Shaping a minibinder against an HTH rpiR-type protein

The target is an HTH rpiR-type domain-containing protein from Trichococcus, possibly just one domain of it: MFTINRVNSLNELERLVYDYILRHPKELPGMKVKDVAEAVNVSSSTVMRFCKKMDCSGFSEFKYQYQHSLAQDVAVAVEQKDDELEYLLEFFSSVSQTGPQESMAAVMDRFIECEDKILLGNAGLQGQLVQYASYLLNAAGMTTRYFTDDSFRLRNLLDLGESGAILYFSVQQDEELALNKLCAAKALGYRIFVVSNYENVQVHKIADDILTYHVPMRDGVGSGGSSQLPVLYYVEALARRYGEHQVW

The starting design is a 64-residue minibinder: SSEAEAKALVDEAERMANKYPDRLYAQVLQHLLKKYRENPGNPPYRRELRPRMKFALDVLKAQV

Folding the sequences together gives this model.
Amino acid sequence: MFTINRVNSLNELERLVYDYILRHPKELPGMKVKDVAEAVNVSSSTVMRFCKKMDCSGFSEFKYQYQHSLAQDVAVAVEQKDDELEYLLEFFSSVSQTGPQESMAAVMDRFIECEDKILLGNAGLQGQLVQYASYLLNAAGMTTRYFTDDSFRLRNLLDLGESGAILYFSVQQDEELALNKLCAAKALGYRIFVVSNYENVQVHKIADDILTYHVPMRDGVGSGGSSQLPVLYYVEALARRYGEHQVW
Amino acid sequence: SSEAEAKALVDEAERMANKYPDRLYAQVLQHLLKKYRENPGNPPYRRELRPRMKFALDVLKAQV
Repeated sequence: MFTINRVNSLNELERLVYDYILRHPKELPGMKVKDVAEAVNVSSSTVMRFCKKMDCSGFSEFKYQYQHSLAQDVAVAVEQKDDELEYLLEFFSSVSQTGPQESMAAVMDRFIECEDKILLGNAGLQGQLVQYASYLLNAAGMTTRYFTDDSFRLRNLLDLGESGAILYFSVQQDEELALNKLCAAKALGYRIFVVSNYENVQVHKIADDILTYHVPMRDGVGSGGSSQLPVLYYVEALARRYGEHQVW
Repeated sequence: SSEAEAKALVDEAERMANKYPDRLYAQVLQHLLKKYRENPGNPPYRRELRPRMKFALDVLKAQV
């Protein structure tokens, strides 16, 4: 039911609906369109467009089709295989289109226009991505500072003006401490930009702008979640775009 | 009145921020209160600050 092409056709708001449905299969049968819309903080129209993009005439047909799809997964592999490369190919194919490129560029321009720029991630893998991003952006001439959640303090915000921005590299799991600090920064007047796996709905609610990708999380292995190649693409594209805006 | 509501918010924000000075959102409130007090001649800015103070106050109250 959730084919790669159907999922890749979703806009950012519709992808929030998709993520919610994947995470709440037991609750869905009892829900109406408005219940899903409220839970995800989107319009009922967004939920209906999601259903139509899944080739369903409405939410009732979607629920019926989805329940049948879940029942078939035990007997027949609906997803042919967990092929991370296939999701990456679809990401790059999708993001290369004119519309997605224009949307990405608009987000990046709003970030570039902010005066004080902070890069933030949790310790571990996201901390490494933050350092890579800081290196590339600074090499392109963009002044940034970076922190991990364990090193980030309120004083790092208080000496800056109200035109500051945080670019947050979202993890796929418990981010409560980071969300608490991002909400505090937002109260101080910071704009919150997020790079996130599509499935991480909680961080999307606090973001002023978001860059998303869809690579399904892998379970049960100490290697971590999903490939971060889409994140690296966004970082490199941002660095390149900043270079294009500079006057020599 | 709107002025009475603003005064009540500021007074409660100050009381809570002073009671829990080491809490993150109390420190956020102290900063917002400072900006509010420093800009008495800028009503648009003061109106912008009040929702942010209310949010931070509600978070602080929920955490203590």

The site is mostly helical. Target residues L154, L158, C183, A184, A187 and L188 offer a largely nonpolar surface, while N180 and the loop residue E162 supply polar partners. The binder meets them with L24, Y25, Q27, V28 and H31 from its second helix, and Y45, R52, F55 and Q63 from its third.

All structures and outcomes here are computed, with each verdict resting on a predicted interface's score and not on a measurement. Each candidate is made from the best design so far, the incumbent, and compared with it.

What does Y25→W/L32→Q do to the binder's second helix? Y25 lies against target C183 and A184 and hydrogen-bonds to the backbone of N180 and A184, while L32 only grazes target A187. Predicted affinity falls sharply, and the candidate has no reliable placement on the target. The larger ring may not fit, or glutamine may be too polar for the leucine's place, but the two effects cannot be separated.

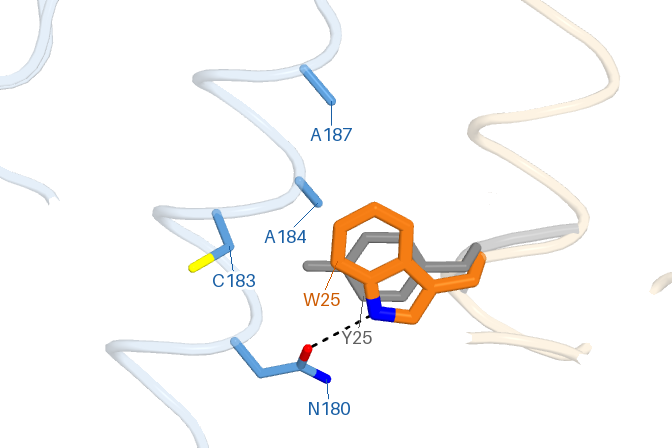
Y25→W is shown with the old side chain in gray, the new one in orange, and target N180, C183, A184 and A187 in blue. Here and below, any dashes link polar atoms that lie close in one sampled model; the text goes by what most predictions agree on, which may be fewer bonds.

How does R52→Y fare in the third helix? The binder's arginine forms a salt bridge with target E162, rests on A187 and hydrogen-bonds to the backbone of L188. Computed binding goes far down, with no dependable bound arrangement. Tyrosine has no positive charge to pair with the glutamate, which is a likely cause.

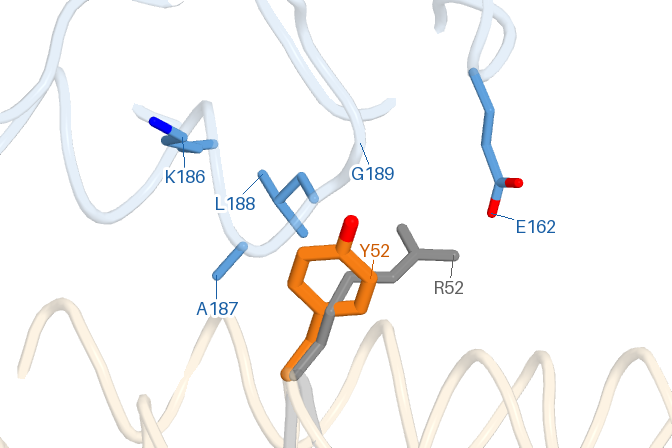
R52→Y is laid onto the earlier design's pose, beside target E162, A187 and L188.

What happens with L24→Y, where the binder's second helix sets a leucine against target L154 and A184? This candidate is far inferior by the score, and its position on the target becomes uncertain. A long ring with a polar tip probably suits this nonpolar spot less well than leucine does.

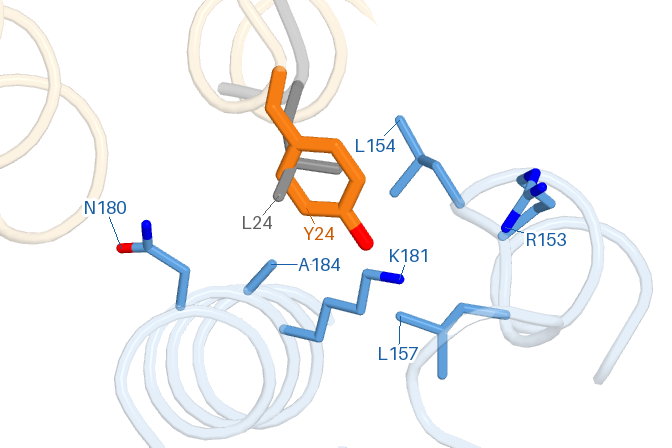
L24→Y appears among target residues including L154, N180, K181 and A184.

Does Y45→R change matters? This tyrosine in the binder's third helix both touches and hydrogen-bonds to target E162. Predicted affinity stays about level, so the incumbent keeps its tyrosine. The arginine makes a salt bridge with the same glutamate, apparently trading one useful interaction for another of similar worth.

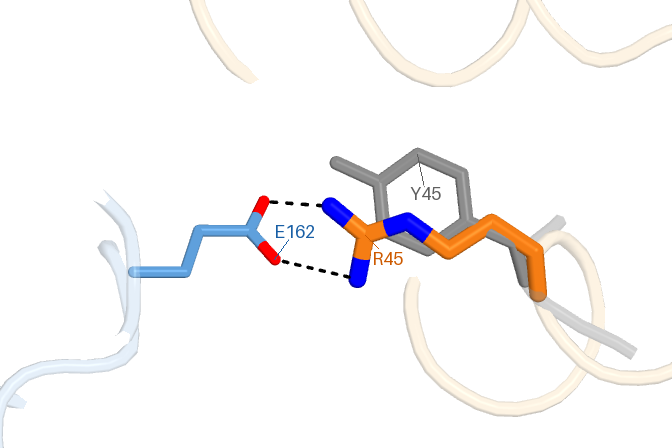
Y45→R is shown with target E162.

What follows from R52→G, which removes the binder side chain that reaches target E162, A187 and L188? Predicted affinity decreases greatly, and no convincing complex emerges. Glycine can supply neither the charge nor the packing, and its flexibility may also loosen the helix.

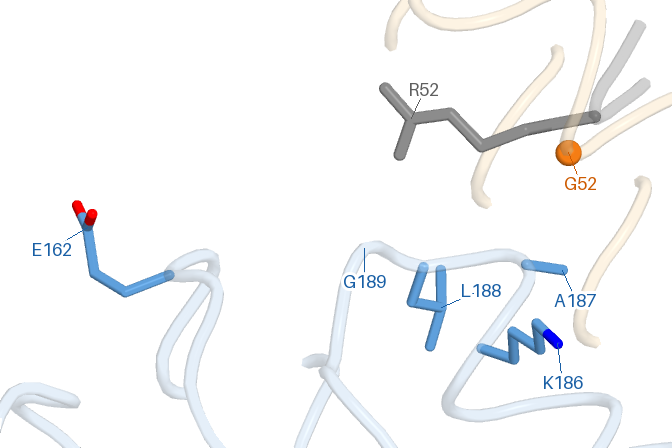
R52→G is drawn near target E162, A187, L188 and G189.

How about Y25→S/H31→M, both in the second helix? The binder's Y25 contacts target N180, C183 and A184, and its H31 leans on target L158 and L188. Computed binding goes down steeply, leaving no trustworthy contacts to inspect. Serine is probably too small to cover what the ring covered, although the methionine could share the responsibility.

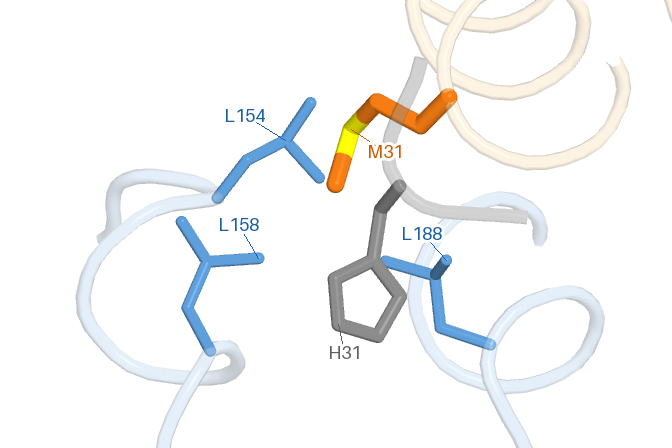
H31→M is shown with target L154, L158 and L188.

What if the binder's Y25 gives up only its hydroxyl, through Y25→F? The tyrosine hydrogen-bonds to the target backbone at N180 and A184, and its ring covers C183 and A184. Predicted affinity rises, and this candidate becomes the incumbent. F25 packs against N180, C183 and A184 without those hydrogen bonds, and binder R52 also loses its bond to the backbone of target L188. Perhaps the hydroxyl's bonds did not repay the cost of taking it out of water, while the ring does useful work on its own.

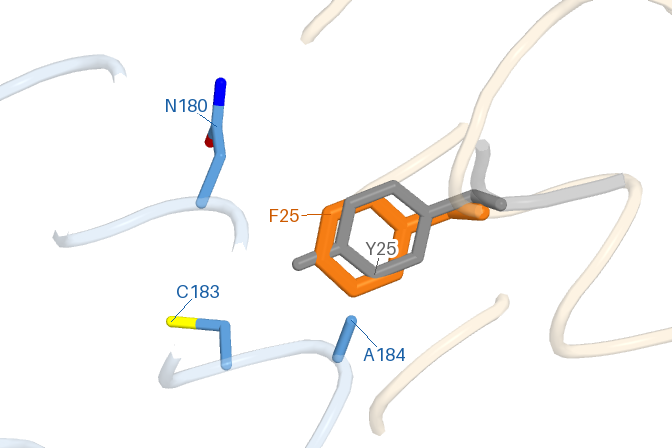
Y25→F is drawn against target N180, C183 and A184.

With F25 carried forward, what does R52→K do? The binder's arginine now pairs with target E162 and lies along A187 and G189. The candidate is far inferior by the score. Lysine makes no salt bridge and only brushes A187 and G189. Elsewhere, binder Q27 and Y45 lose their packing on target L154 and E162 respectively, though binder L24 gains target K181. Positive charge alone seems insufficient here, and arginine's reach and broad, flat tip probably matter.

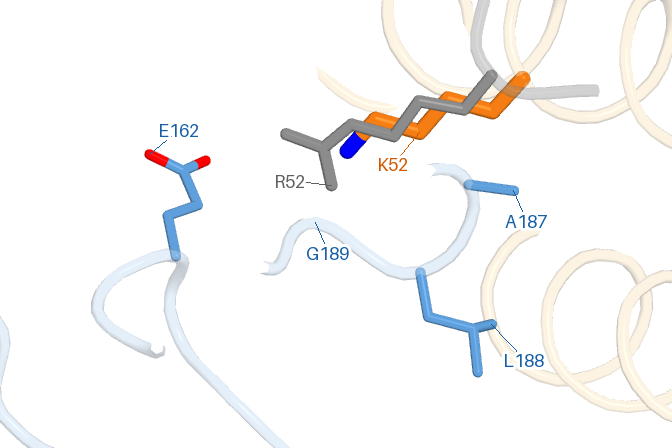
R52→K appears beside target E162, A187, L188 and G189.

What comes of L32→F, at a second-helix leucine that only skims target A187 and L188? Computed binding goes down. The phenylalanine does settle against L188, but binder R52 loses its packing on A187. The ring may gain its contact at the arginine's expense, a reason to check the neighbours of any replacement.

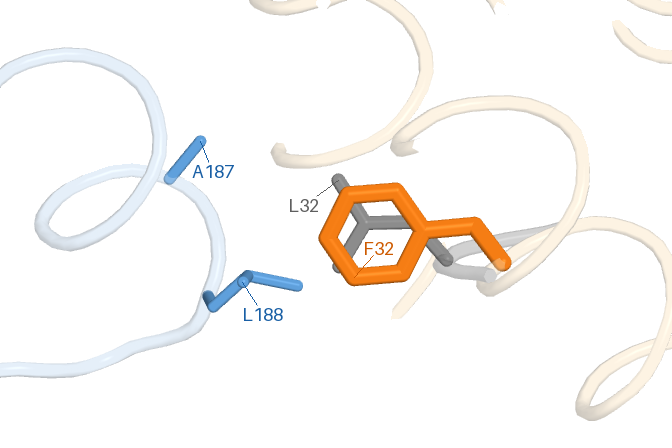
L32→F is shown with target A187 and L188.

How does the interface respond to L24→N? In the incumbent, this binder leucine touches target L154, N180 and A184. Predicted affinity falls a long way, and the binder can no longer be placed with confidence. Asparagine is close to leucine in size but polar, which suggests that nonpolar character counts here.

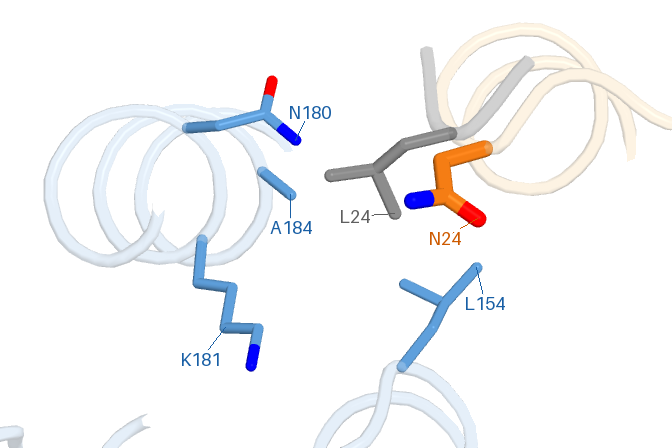
L24→N is drawn among target L154, N180, K181 and A184.

What about Q27→R, at the second-helix glutamine that rests against target L154? Computed binding is essentially unchanged, and the replacement is not kept. Arginine rests on the same leucine, plausibly through the carbon stretch of its side chain, and its charge finds no target partner.

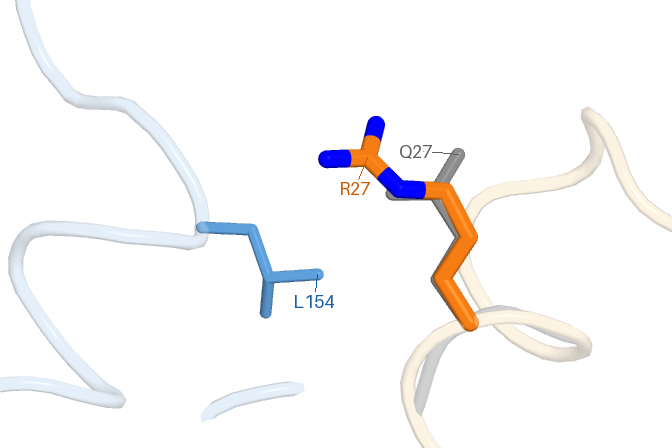
Q27→R is shown next to target L154.

And what does A13→V/Q27→K bring? A13, in the binder's first helix, has no consistent contact with the target, while Q27 still touches target L154. Predicted affinity increases, and both replacements pass into the incumbent. V13 makes no lasting target contact either, K27 lies against L154, and binder R52 regains its hydrogen bond to the backbone of target L188. That bond may help, but the contacts at the replaced positions do not explain the gain, and neither replacement can be credited alone.

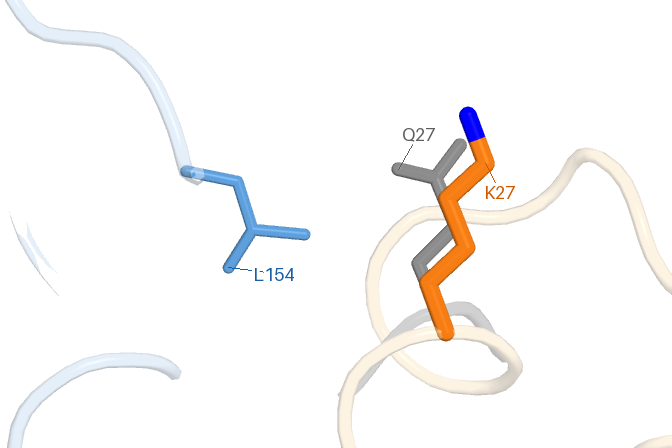
Q27→K is drawn with target L154.

What is the effect of L24→I/Q30→H in the second helix? The binder's L24 sits against target L154 and A184, whereas its Q30 has no regular partner on the target. This candidate is inferior by the score. I24 scarcely reaches either residue, and H30 stays unengaged. Isoleucine branches nearer the backbone than leucine, so the thinner packing is a reasonable suspect, though an effect of the histidine cannot be excluded.

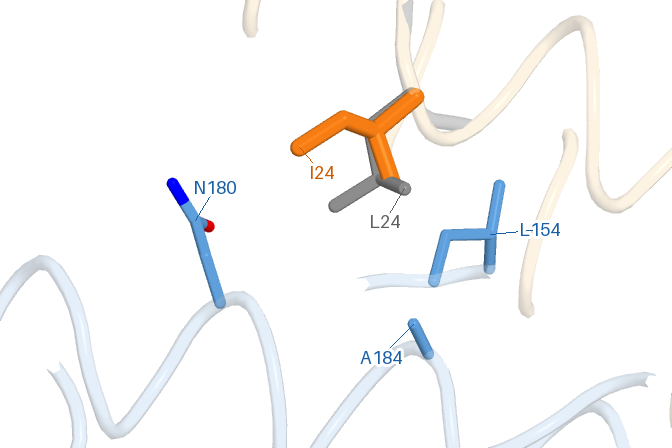
L24→I appears with target L154, N180 and A184.

What happens when F25→H exchanges the binder ring that covers target N180, C183 and A184? Computed binding goes up, and the histidine is carried forward. H25 no longer packs against C183, but it stays on N180 and A184 and hydrogen-bonds to N180 and to the backbone of A184. Binder L24 also picks up target K181. The compact ring may combine packing and hydrogen bonding in a better geometry than the longer tyrosine allowed.

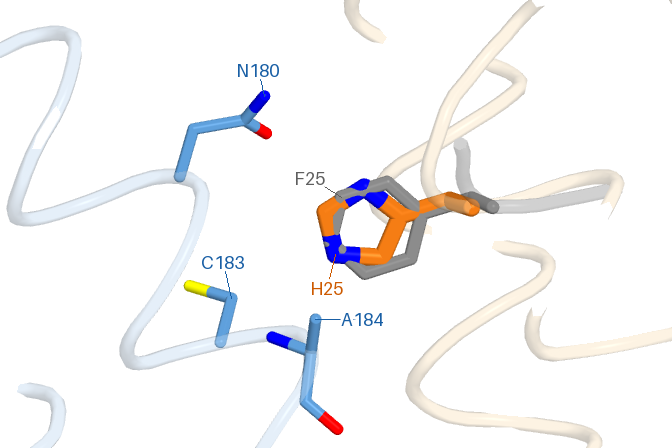
F25→H is shown beside target N180, C183 and A184.

How does L32→K turn out, given that this binder leucine now lies against target A187 and L188? Predicted affinity decreases sharply, and the leucine stays. The lysine forms a salt bridge with target E162, touches L188 and hydrogen-bonds to its backbone, while binder R52 loses its packing on L188. Those gains would not suggest such a result. Lysine may compete with R52 for the same partners, or pay heavily for bringing a charge into a nonpolar spot.

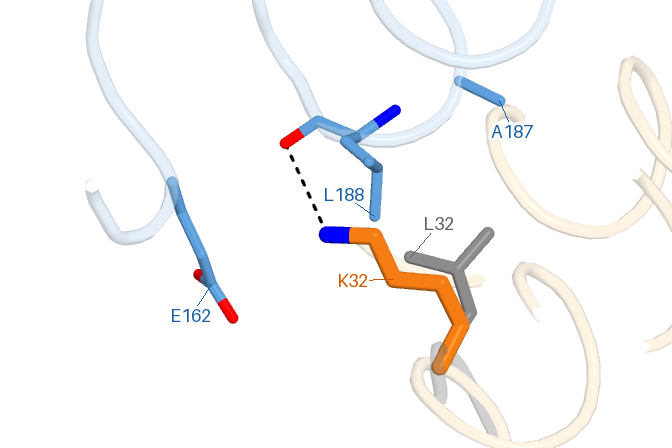
L32→K is drawn with target E162, A187 and L188.

The best design overall carries A13→V/Y25→H/Q27→K, has a confidently predicted interface, and is far superior to the start by the score: SSEAEAKALVDEVERMANKYPDRLHAKVLQHLLKKYRENPGNPPYRRELRPRMKFALDVLKAQV

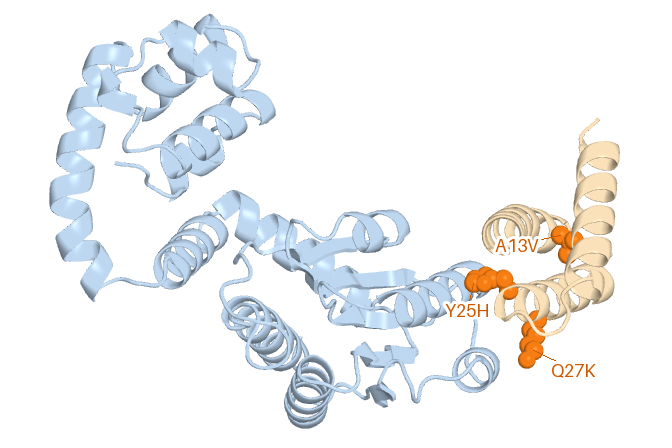
The whole final complex shows the target in pale blue and the binder in pale orange, with the changed side chains V13, H25 and K27 as orange spheres.

The predictions favor a binder that covers the target's nonpolar helical surface while engaging its N180 and E162. At binder position 52 they favor arginine, which pairs with E162 and lies over target A187, L188 and G189. Tyrosine, glycine and even lysine there cost a great deal of predicted affinity. At binder position 24 they favor leucine against target L154 and A184, over tyrosine, asparagine and possibly isoleucine. At binder position 25 they favor a modest ring against target N180 and A184, with histidine ahead of phenylalanine and phenylalanine ahead of tyrosine. Tryptophan and serine fare badly there, but appear only alongside other replacements.

There is more freedom at binder position 45, where tyrosine or arginine can meet target E162, and at position 27, where glutamine, arginine and lysine all reach target L154. Binder V28, H31 and F55 complete the packing, and binder Q63 hydrogen-bonds to target N180, although none of them is varied alone. At binder position 32 the predictions favor keeping leucine and avoiding a bulky ring or a positive charge, since the new contacts of each come with a loss of packing by R52.